# Side-chain replacements in a minibinder against a GIY-YIG domain-containing protein

The target was a GIY-YIG domain-containing protein.

Target sequence: MQKKGFTYILFNKKNGTLYVGVTSDLKKRVLEHKSKIIPGFTKKYNVDKLGYFEELTSIRFAIEREKKLKRLHRCDKIRLIESVNSEWKDLFELMA

Starting binder sequence: NSEEFDEEFMEFFNAAYDSDQSHEDILNEIREFLEAGKLGENGYDAVIQLLFSLGDKIEEEDEELQAMLDELIERALKALQ

Computed backbone of the complex, before any changes:
Amino acid sequence: MQKKGFTYILFNKKNGTLYVGVTSDLKKRVLEHKSKIIPGFTKKYNVDKLGYFEELTSIRFAIEREKKLKRLHRCDKIRLIESVNSEWKDLFELMA
Amino acid sequence: NSEEFDEEFMEFFNAAYDSDQSHEDILNEIREFLEAGKLGENGYDAVIQLLFSLGDKIEEEDEELQAMLDELIERALKALQ
Repeated sequence: MQKKGFTYILFNKKNGTLYVGVTSDLKKRVLEHKSKIIPGFTKKYNVDKLGYFEELTSIRFAIEREKKLKRLHRCDKIRLIESVNSEWKDLFELMA
Repeated sequence: NSEEFDEEFMEFFNAAYDSDQSHEDILNEIREFLEAGKLGENGYDAVIQLLFSLGDKIEEEDEELQAMLDELIERALKALQ
């Protein structure tokens, strides 16, 4: 059974700090960021709102997609977020 | 121009991201890019993305590299605002 993967972009505020990540369990990973149990800079800078995500058919594909997302120009990351999340809502709140 | 230097950093980023290069060497190279003062907004964002990626890999107990990360992230965030 193939494990699905996700790549995602977190933010702290509109036009603020962006963080690109990858995970096999998106809901769990975003909760970990919000709970501040993950050490590092997302905790320090409160980068814990979900602005964008993609589901891939495997974690390997998600890792490759994450690399591509990290390399996007800032303006293209913002454009990508706004293409599916124009109001800059925390998409985690919509995942119920 | 800043676009050319941003692209130069992006080439470094791509080479460093999956490399077996030491984390300290990567951080020192990032510092050199920041000290040159020629990056634009896209370059500083790429610096932050690479630094975050390194922060996910560097052991929390490595106080010297963690301090280096903190310094460089603060510099890049200040420049981007």

All structures and binding effects described here were computed rather than measured.

## Round 1: E60W

In the starting design, the first template, loop residue E60 lay against target P39. The prediction was that E60W, if made, would leave binding about the same. W60 also rested on P39, and binder E74 lost its salt bridge to target K44. The larger ring apparently offered no net gain, and the template was retained.

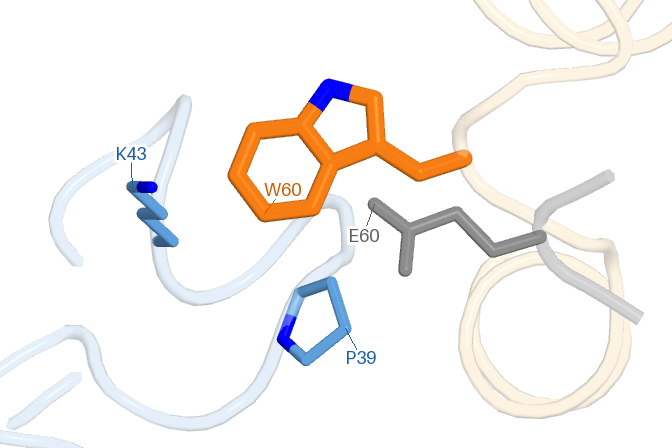
E60W beside target P39 and K43, with the old side chain gray, the new one orange and target residues blue. The close-ups each come from a single predicted structure, whose polar contacts are dashed; a bond that most other predictions lack is treated as absent in the text.

## Round 2: F52L and L77Q

Binder F52 (helix 3) contacted target T17, Y19 and F41, while L77 (helix 4) touched target Y45. The F52L/L77Q variant was predicted to be a far better binder and became the template. L52 sat against target Y19, F41 and T42, and Q77 hydrogen-bonded to T17. Binder Q49, Q66 and D70 gained contacts, while Y17 and D18 lost some. A smaller hydrophobe and a new polar bond may have let helices 3 and 4 settle better, although neither replacement was tested alone.

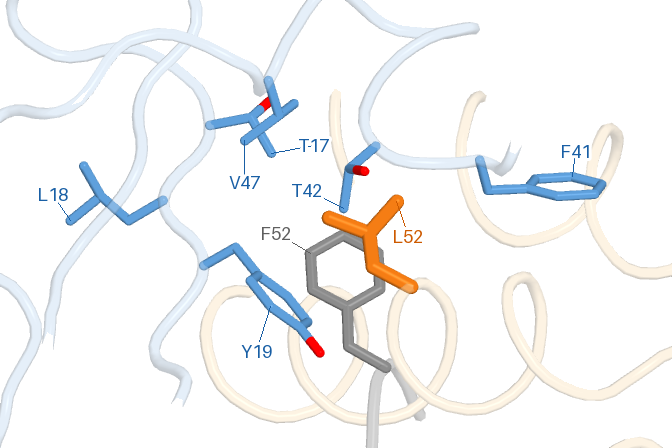
F52L among target T17, Y19, F41 and T42.

## Round 3: I48F and Q49N

On helix 3, I48 grazed target T17 and L18, while Q49 contacted target Y19, V20 and K70 and hydrogen-bonded to the V20 backbone. In short, the prediction for I48F/Q49N was far worse binding, and the template stood. The variant could not be placed reliably on the target. Crowding by phenylalanine, the shorter amide, or both may have been responsible.

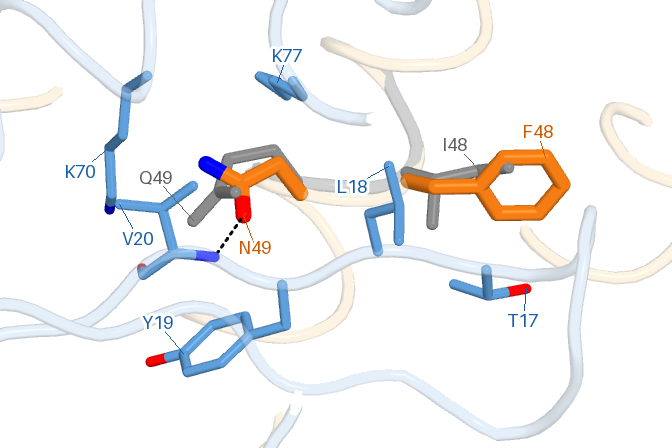
I48F and Q49N near target T17, Y19, V20 and K70.

## Round 4: H23D and I73L

Binder H23 (helix 2) had no persistent target contact, whereas I73 (helix 4) lay against target F41 and Y45. When H23D/I73L was examined, the predicted effect was negligible, and the template was kept. D23 likewise found no steady partner, and L73 touched both rings, although binder Q66 left F41. Either aliphatic side chain seemed to suit this aromatic patch.

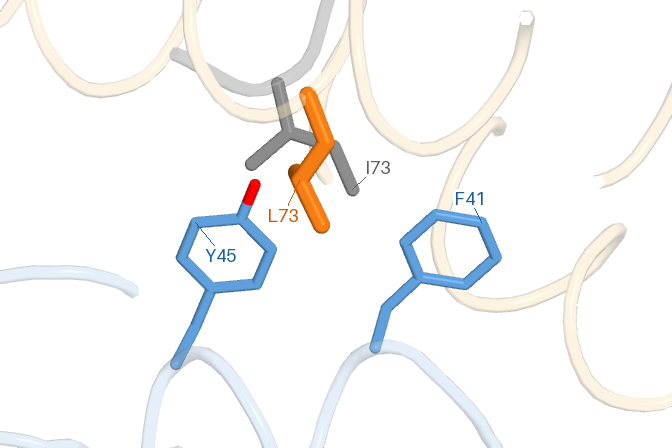
I73L beside target F41 and Y45.

## Round 5: Q49N

Binder Q49, which bonded to the target V20 backbone and contacted Y19, V20 and K70, was now replaced alone. For binding to the target, Q49N was computed to be unfavorable and was not retained. N49 kept the hydrogen bond but no longer packed against V20, and contacts regained by binder Y17 and D18 did not compensate. Glutamine's extra methylene probably gave a closer fit. The larger loss in round 3 suggested that I48F had added harm there.

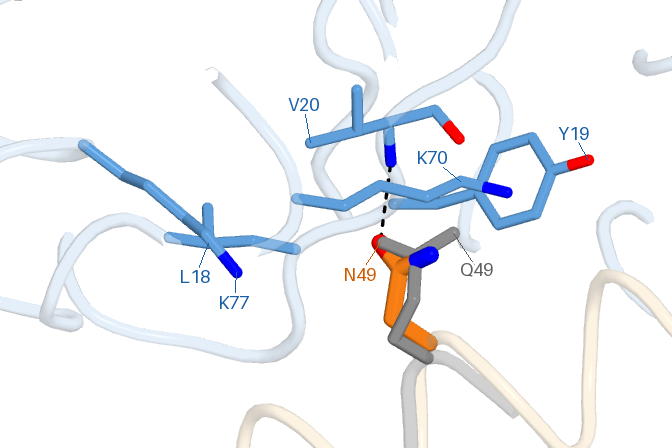
Q49N near target Y19, V20 and K70.

## Round 6: D18E

Binder D18 (helix 1) had lacked a stable partner since losing its salt bridge to target K67 in round 2. Were D18E made, the model indicated, binding would probably be unaffected, so the template stayed. E18 only brushed K67, suggesting that added length was not enough to restore the ion pair.

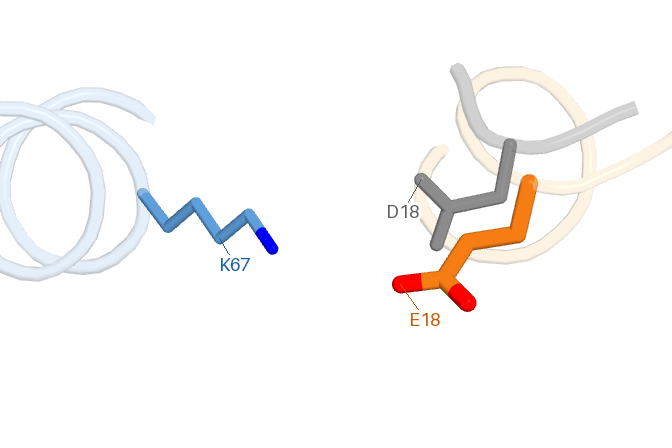
D18E beside target K67.

## Round 7: D45Y, Q49D and I73F

Binder D45 (helix 3) formed salt bridges with target R74 and K77, Q49 held the target strand at V20, and I73 contacted target F41 and Y45. The triple variant was modelled as a far worse binder than the template and was dropped. No dependable binding geometry emerged. Removing the acid between two basic residues and shortening residue 49 were plausible causes, but could not be separated from I73F.

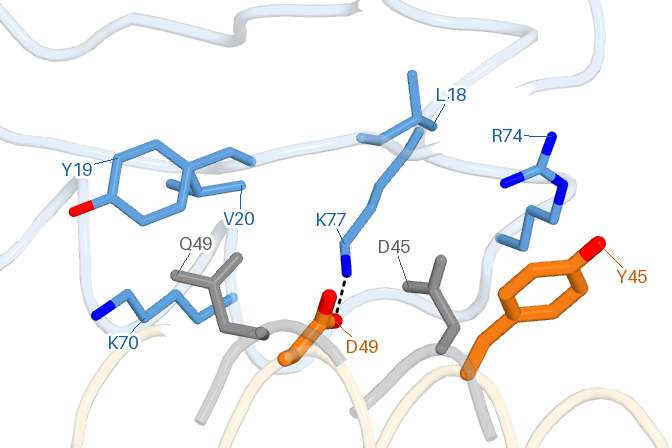
D45Y and Q49D near target V20, K70, R74 and K77.

## Round 8: I48T, Q49W and L80Q

Binder I48 and Q49 faced the target segment from T17 to V20, and L80 (helix 4) leaned on target R74. In brief, much weaker binding was expected for I48T/Q49W/L80Q, and the template was unchanged. The variant's position was uncertain. Tryptophan may have been too bulky beside the strand, though the other replacements also removed hydrophobic surface.

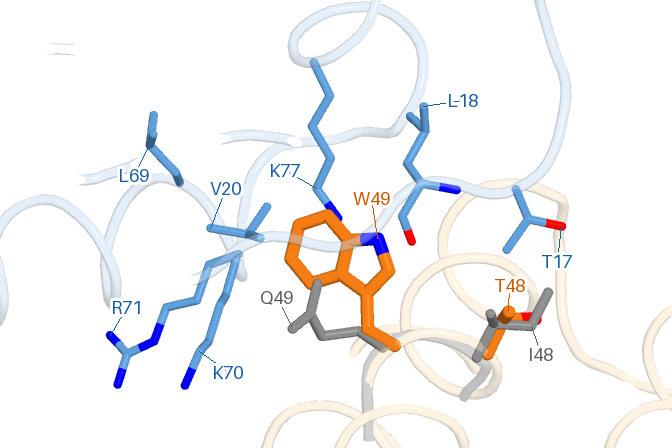
I48T and Q49W, overlaid on the template's pose, near target T17, L18, V20 and K70.

## Round 9: Y17Q and E41Q

Binder Y17 (helix 1) lay against target K70, and E41 (helix 3) formed a salt bridge with target R74. On evaluation, Y17Q/E41Q was predicted to reduce binding and was set aside. Each glutamine only skimmed the former partner, and binder Q66, L69 and I73 lost contact with target F41, despite new packing by binder I48 and L52. Losing the ring, the charge or both probably loosened the fit.

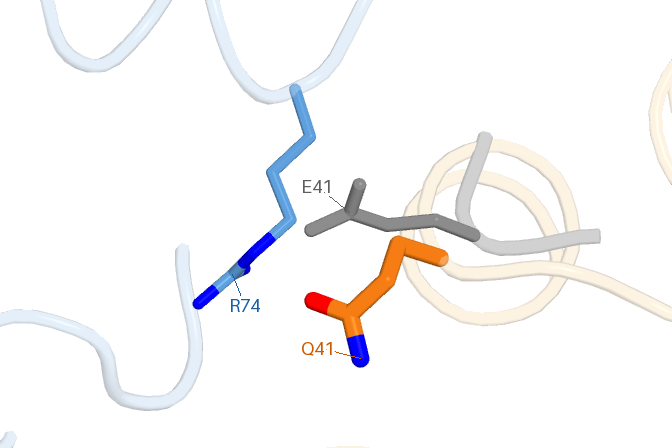
E41Q beside target R74.

## Round 10: S2E, F13S and L52M

On helix 1, S2 had no lasting target contact and F13 touched target K70, while binder L52 met target Y19, F41 and T42. Against the target, the three replacements were computed to be roughly neutral, and the template remained. E2 and S13 made no steady contacts, and M52 kept Y19 and F41. Gains by binder I48 and D56 may have offset losses that included the salt bridge from binder D70 to target K44.

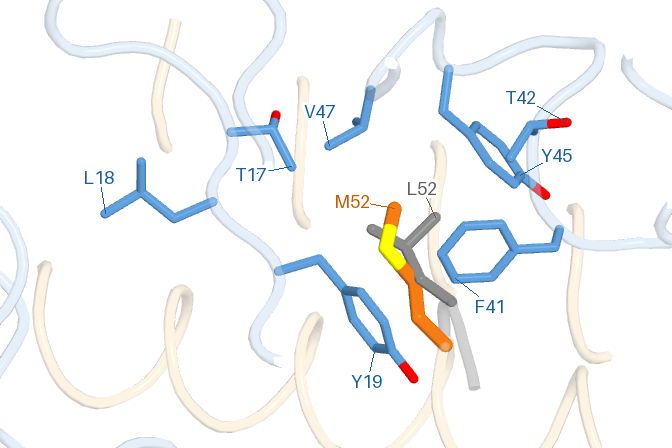
L52M among target Y19, F41 and T42.

## Round 11: D45E and E60D

Binder D45 paired with target R74 and K77, whereas E60 now scarcely reached target P39. If D45E and E60D were made, binding would be severely compromised according to the prediction, so neither was kept. No reliable complex was obtained. Since both charges were conserved and residue 60 was peripheral, the exact reach of D45 seemed the likelier issue, although this was not isolated.

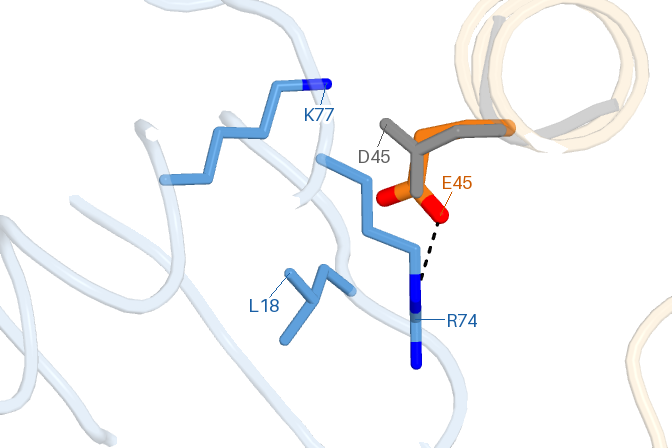
D45E near target L18, R74 and K77.

## Round 12: L52F and E74D

Binder L52 contacted target Y19, F41 and T42, and E74 (helix 4) rested on target Y45. The L52F/E74D variant was a far poorer predicted binder than the template and was discarded. F52 again touched target T17 instead of T42, and D74 hardly reached Y45. Binder Q49 lost its packing against target V20 and K70, and binder D56 its salt bridge to target R29. Together with round 2, this suggested that phenylalanine shifted helix 3, though E74D may have contributed.

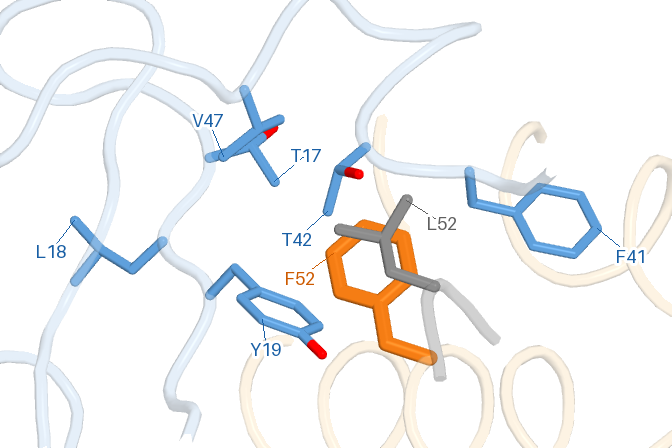
L52F among target T17, Y19, F41 and T42.

## Round 13: Y17W, N42Y and Q49I

Binder Y17 touched target K70, N42 (helix 3) contacted target H73 and bonded to the R74 backbone, and binder Q49 bonded to the target V20 backbone. Put briefly, the forecast for Y17W/N42Y/Q49I was far worse binding, and the template was retained. The model gave no trustworthy placement. Both backbone-binding amides had been removed, a possible cause alongside the added aromatic bulk.

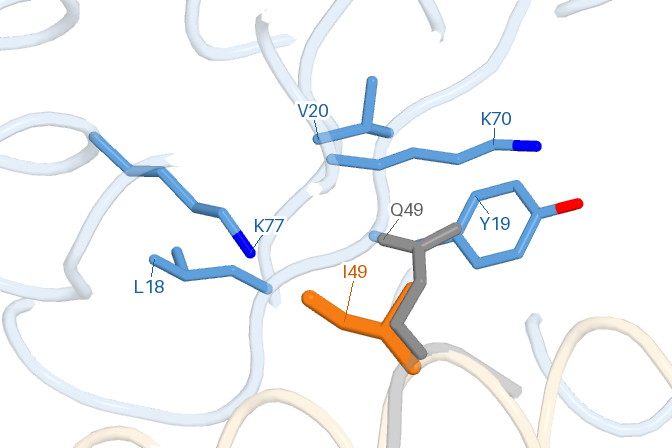
Q49I, overlaid on the template's pose, near target Y19, V20 and K70.

## Round 14: I48L

Binder I48 made only glancing contact with target T17 and L18. When assessed, I48L was predicted to enhance binding, and the variant became the template. L48 packed against T17. Moving the branch point one carbon outward probably brought the same hydrophobic volume closer to the threonine.

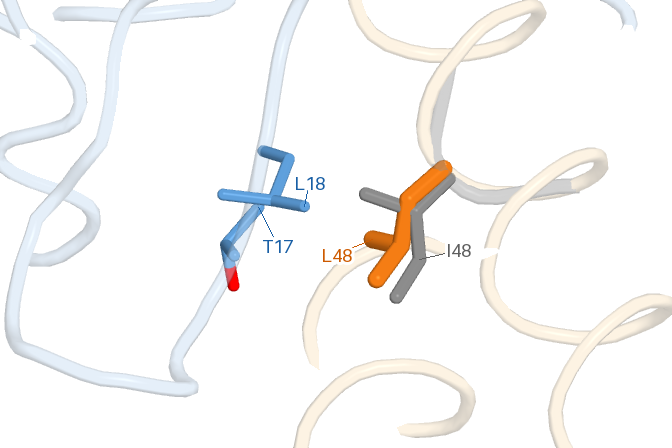
I48L beside target T17 and L18.

## Round 15: E74V and Q77V

In this template, E74 formed a salt bridge with target K44 and contacted Y45, while binder Q77 hydrogen-bonded to target T17. For target binding, E74V/Q77V was computed to be strongly unfavorable and was not adopted. The bound arrangement was unresolved. Valine side chains can make neither polar interaction and are relatively poor helix formers, either of which might explain the loss.

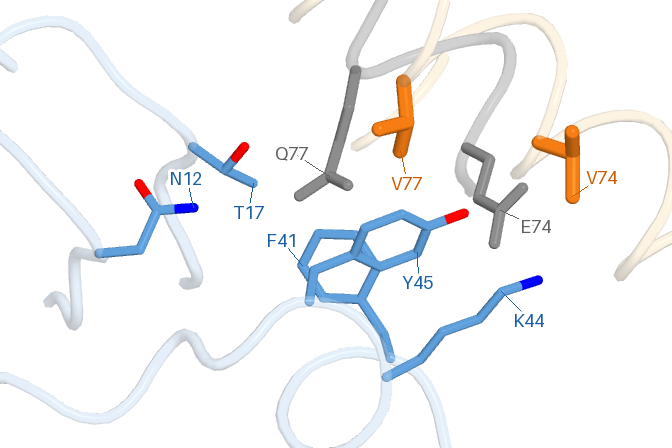
E74V and Q77V near target T17, K44 and Y45.

## Round 16: F13M, N14D and S53D

On helix 1, F13 and N14 touched target K70 and R71, respectively, while S53 (helix 3) grazed target Y19. The model indicated that these replacements, if made, would improve binding, and they were carried forward. D14 formed a salt bridge with R71, D53 paired with K70 and hydrogen-bonded to Y19, and M13 made only faint contacts. Binder E7 also gained a salt bridge to target R71, and E74 a hydrogen bond to target Y45. Better charge complementarity was the likely reason, although no single replacement could be credited.

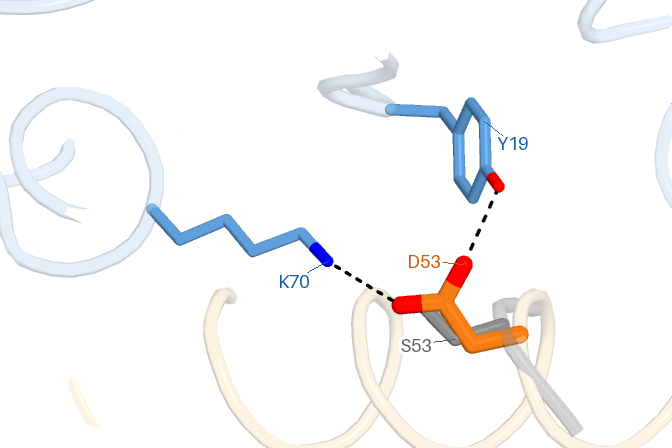
S53D beside target Y19 and K70.

## The resulting design and what the predictions favored

The best design carried F13M, N14D, I48L, F52L, S53D and L77Q. It was predicted to bind far better than the start, with a confidently modelled interface.

Final binder sequence: NSEEFDEEFMEFMDAAYDSDQSHEDILNEIREFLEAGKLGENGYDAVLQLLLDLGDKIEEEDEELQAMLDELIERAQKALQ

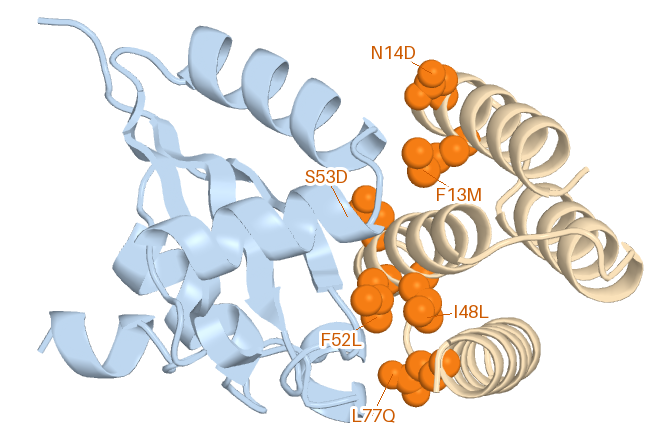
The final complex, with the target pale blue, the binder pale orange and side chains differing from the start as orange spheres.

The predictions favored a close fit between binder helix 3 and the target segment from T17 to V20. This fit used leucine at 48, glutamine at 49 to reach and bond to V20, and leucine at 52, where methionine also appeared tolerable. Binder N42 supplied another backbone hydrogen bond. On helix 4, the favored designs placed aliphatic residues at 69 and 73 against the target's F41 and Y45 patch, with polar D70, E74 and Q77 bonding nearby.

Around this core, the predictions favored binder acids facing the target's basic residues: E7 and D14 at R71, E41 and D45 at R74, D45 also at K77, D53 at K70, and D56 at R29. Binder positions 2, 13, 18, 23 and 60 each tolerated at least one replacement. The predictions disfavored every variant that replaced Q49 and, on the evidence of combined replacements only, argued against altering D45, placing phenylalanine at 48 or 52, removing the Y17 ring together with the E41 charge, or putting valines at 74 and 77.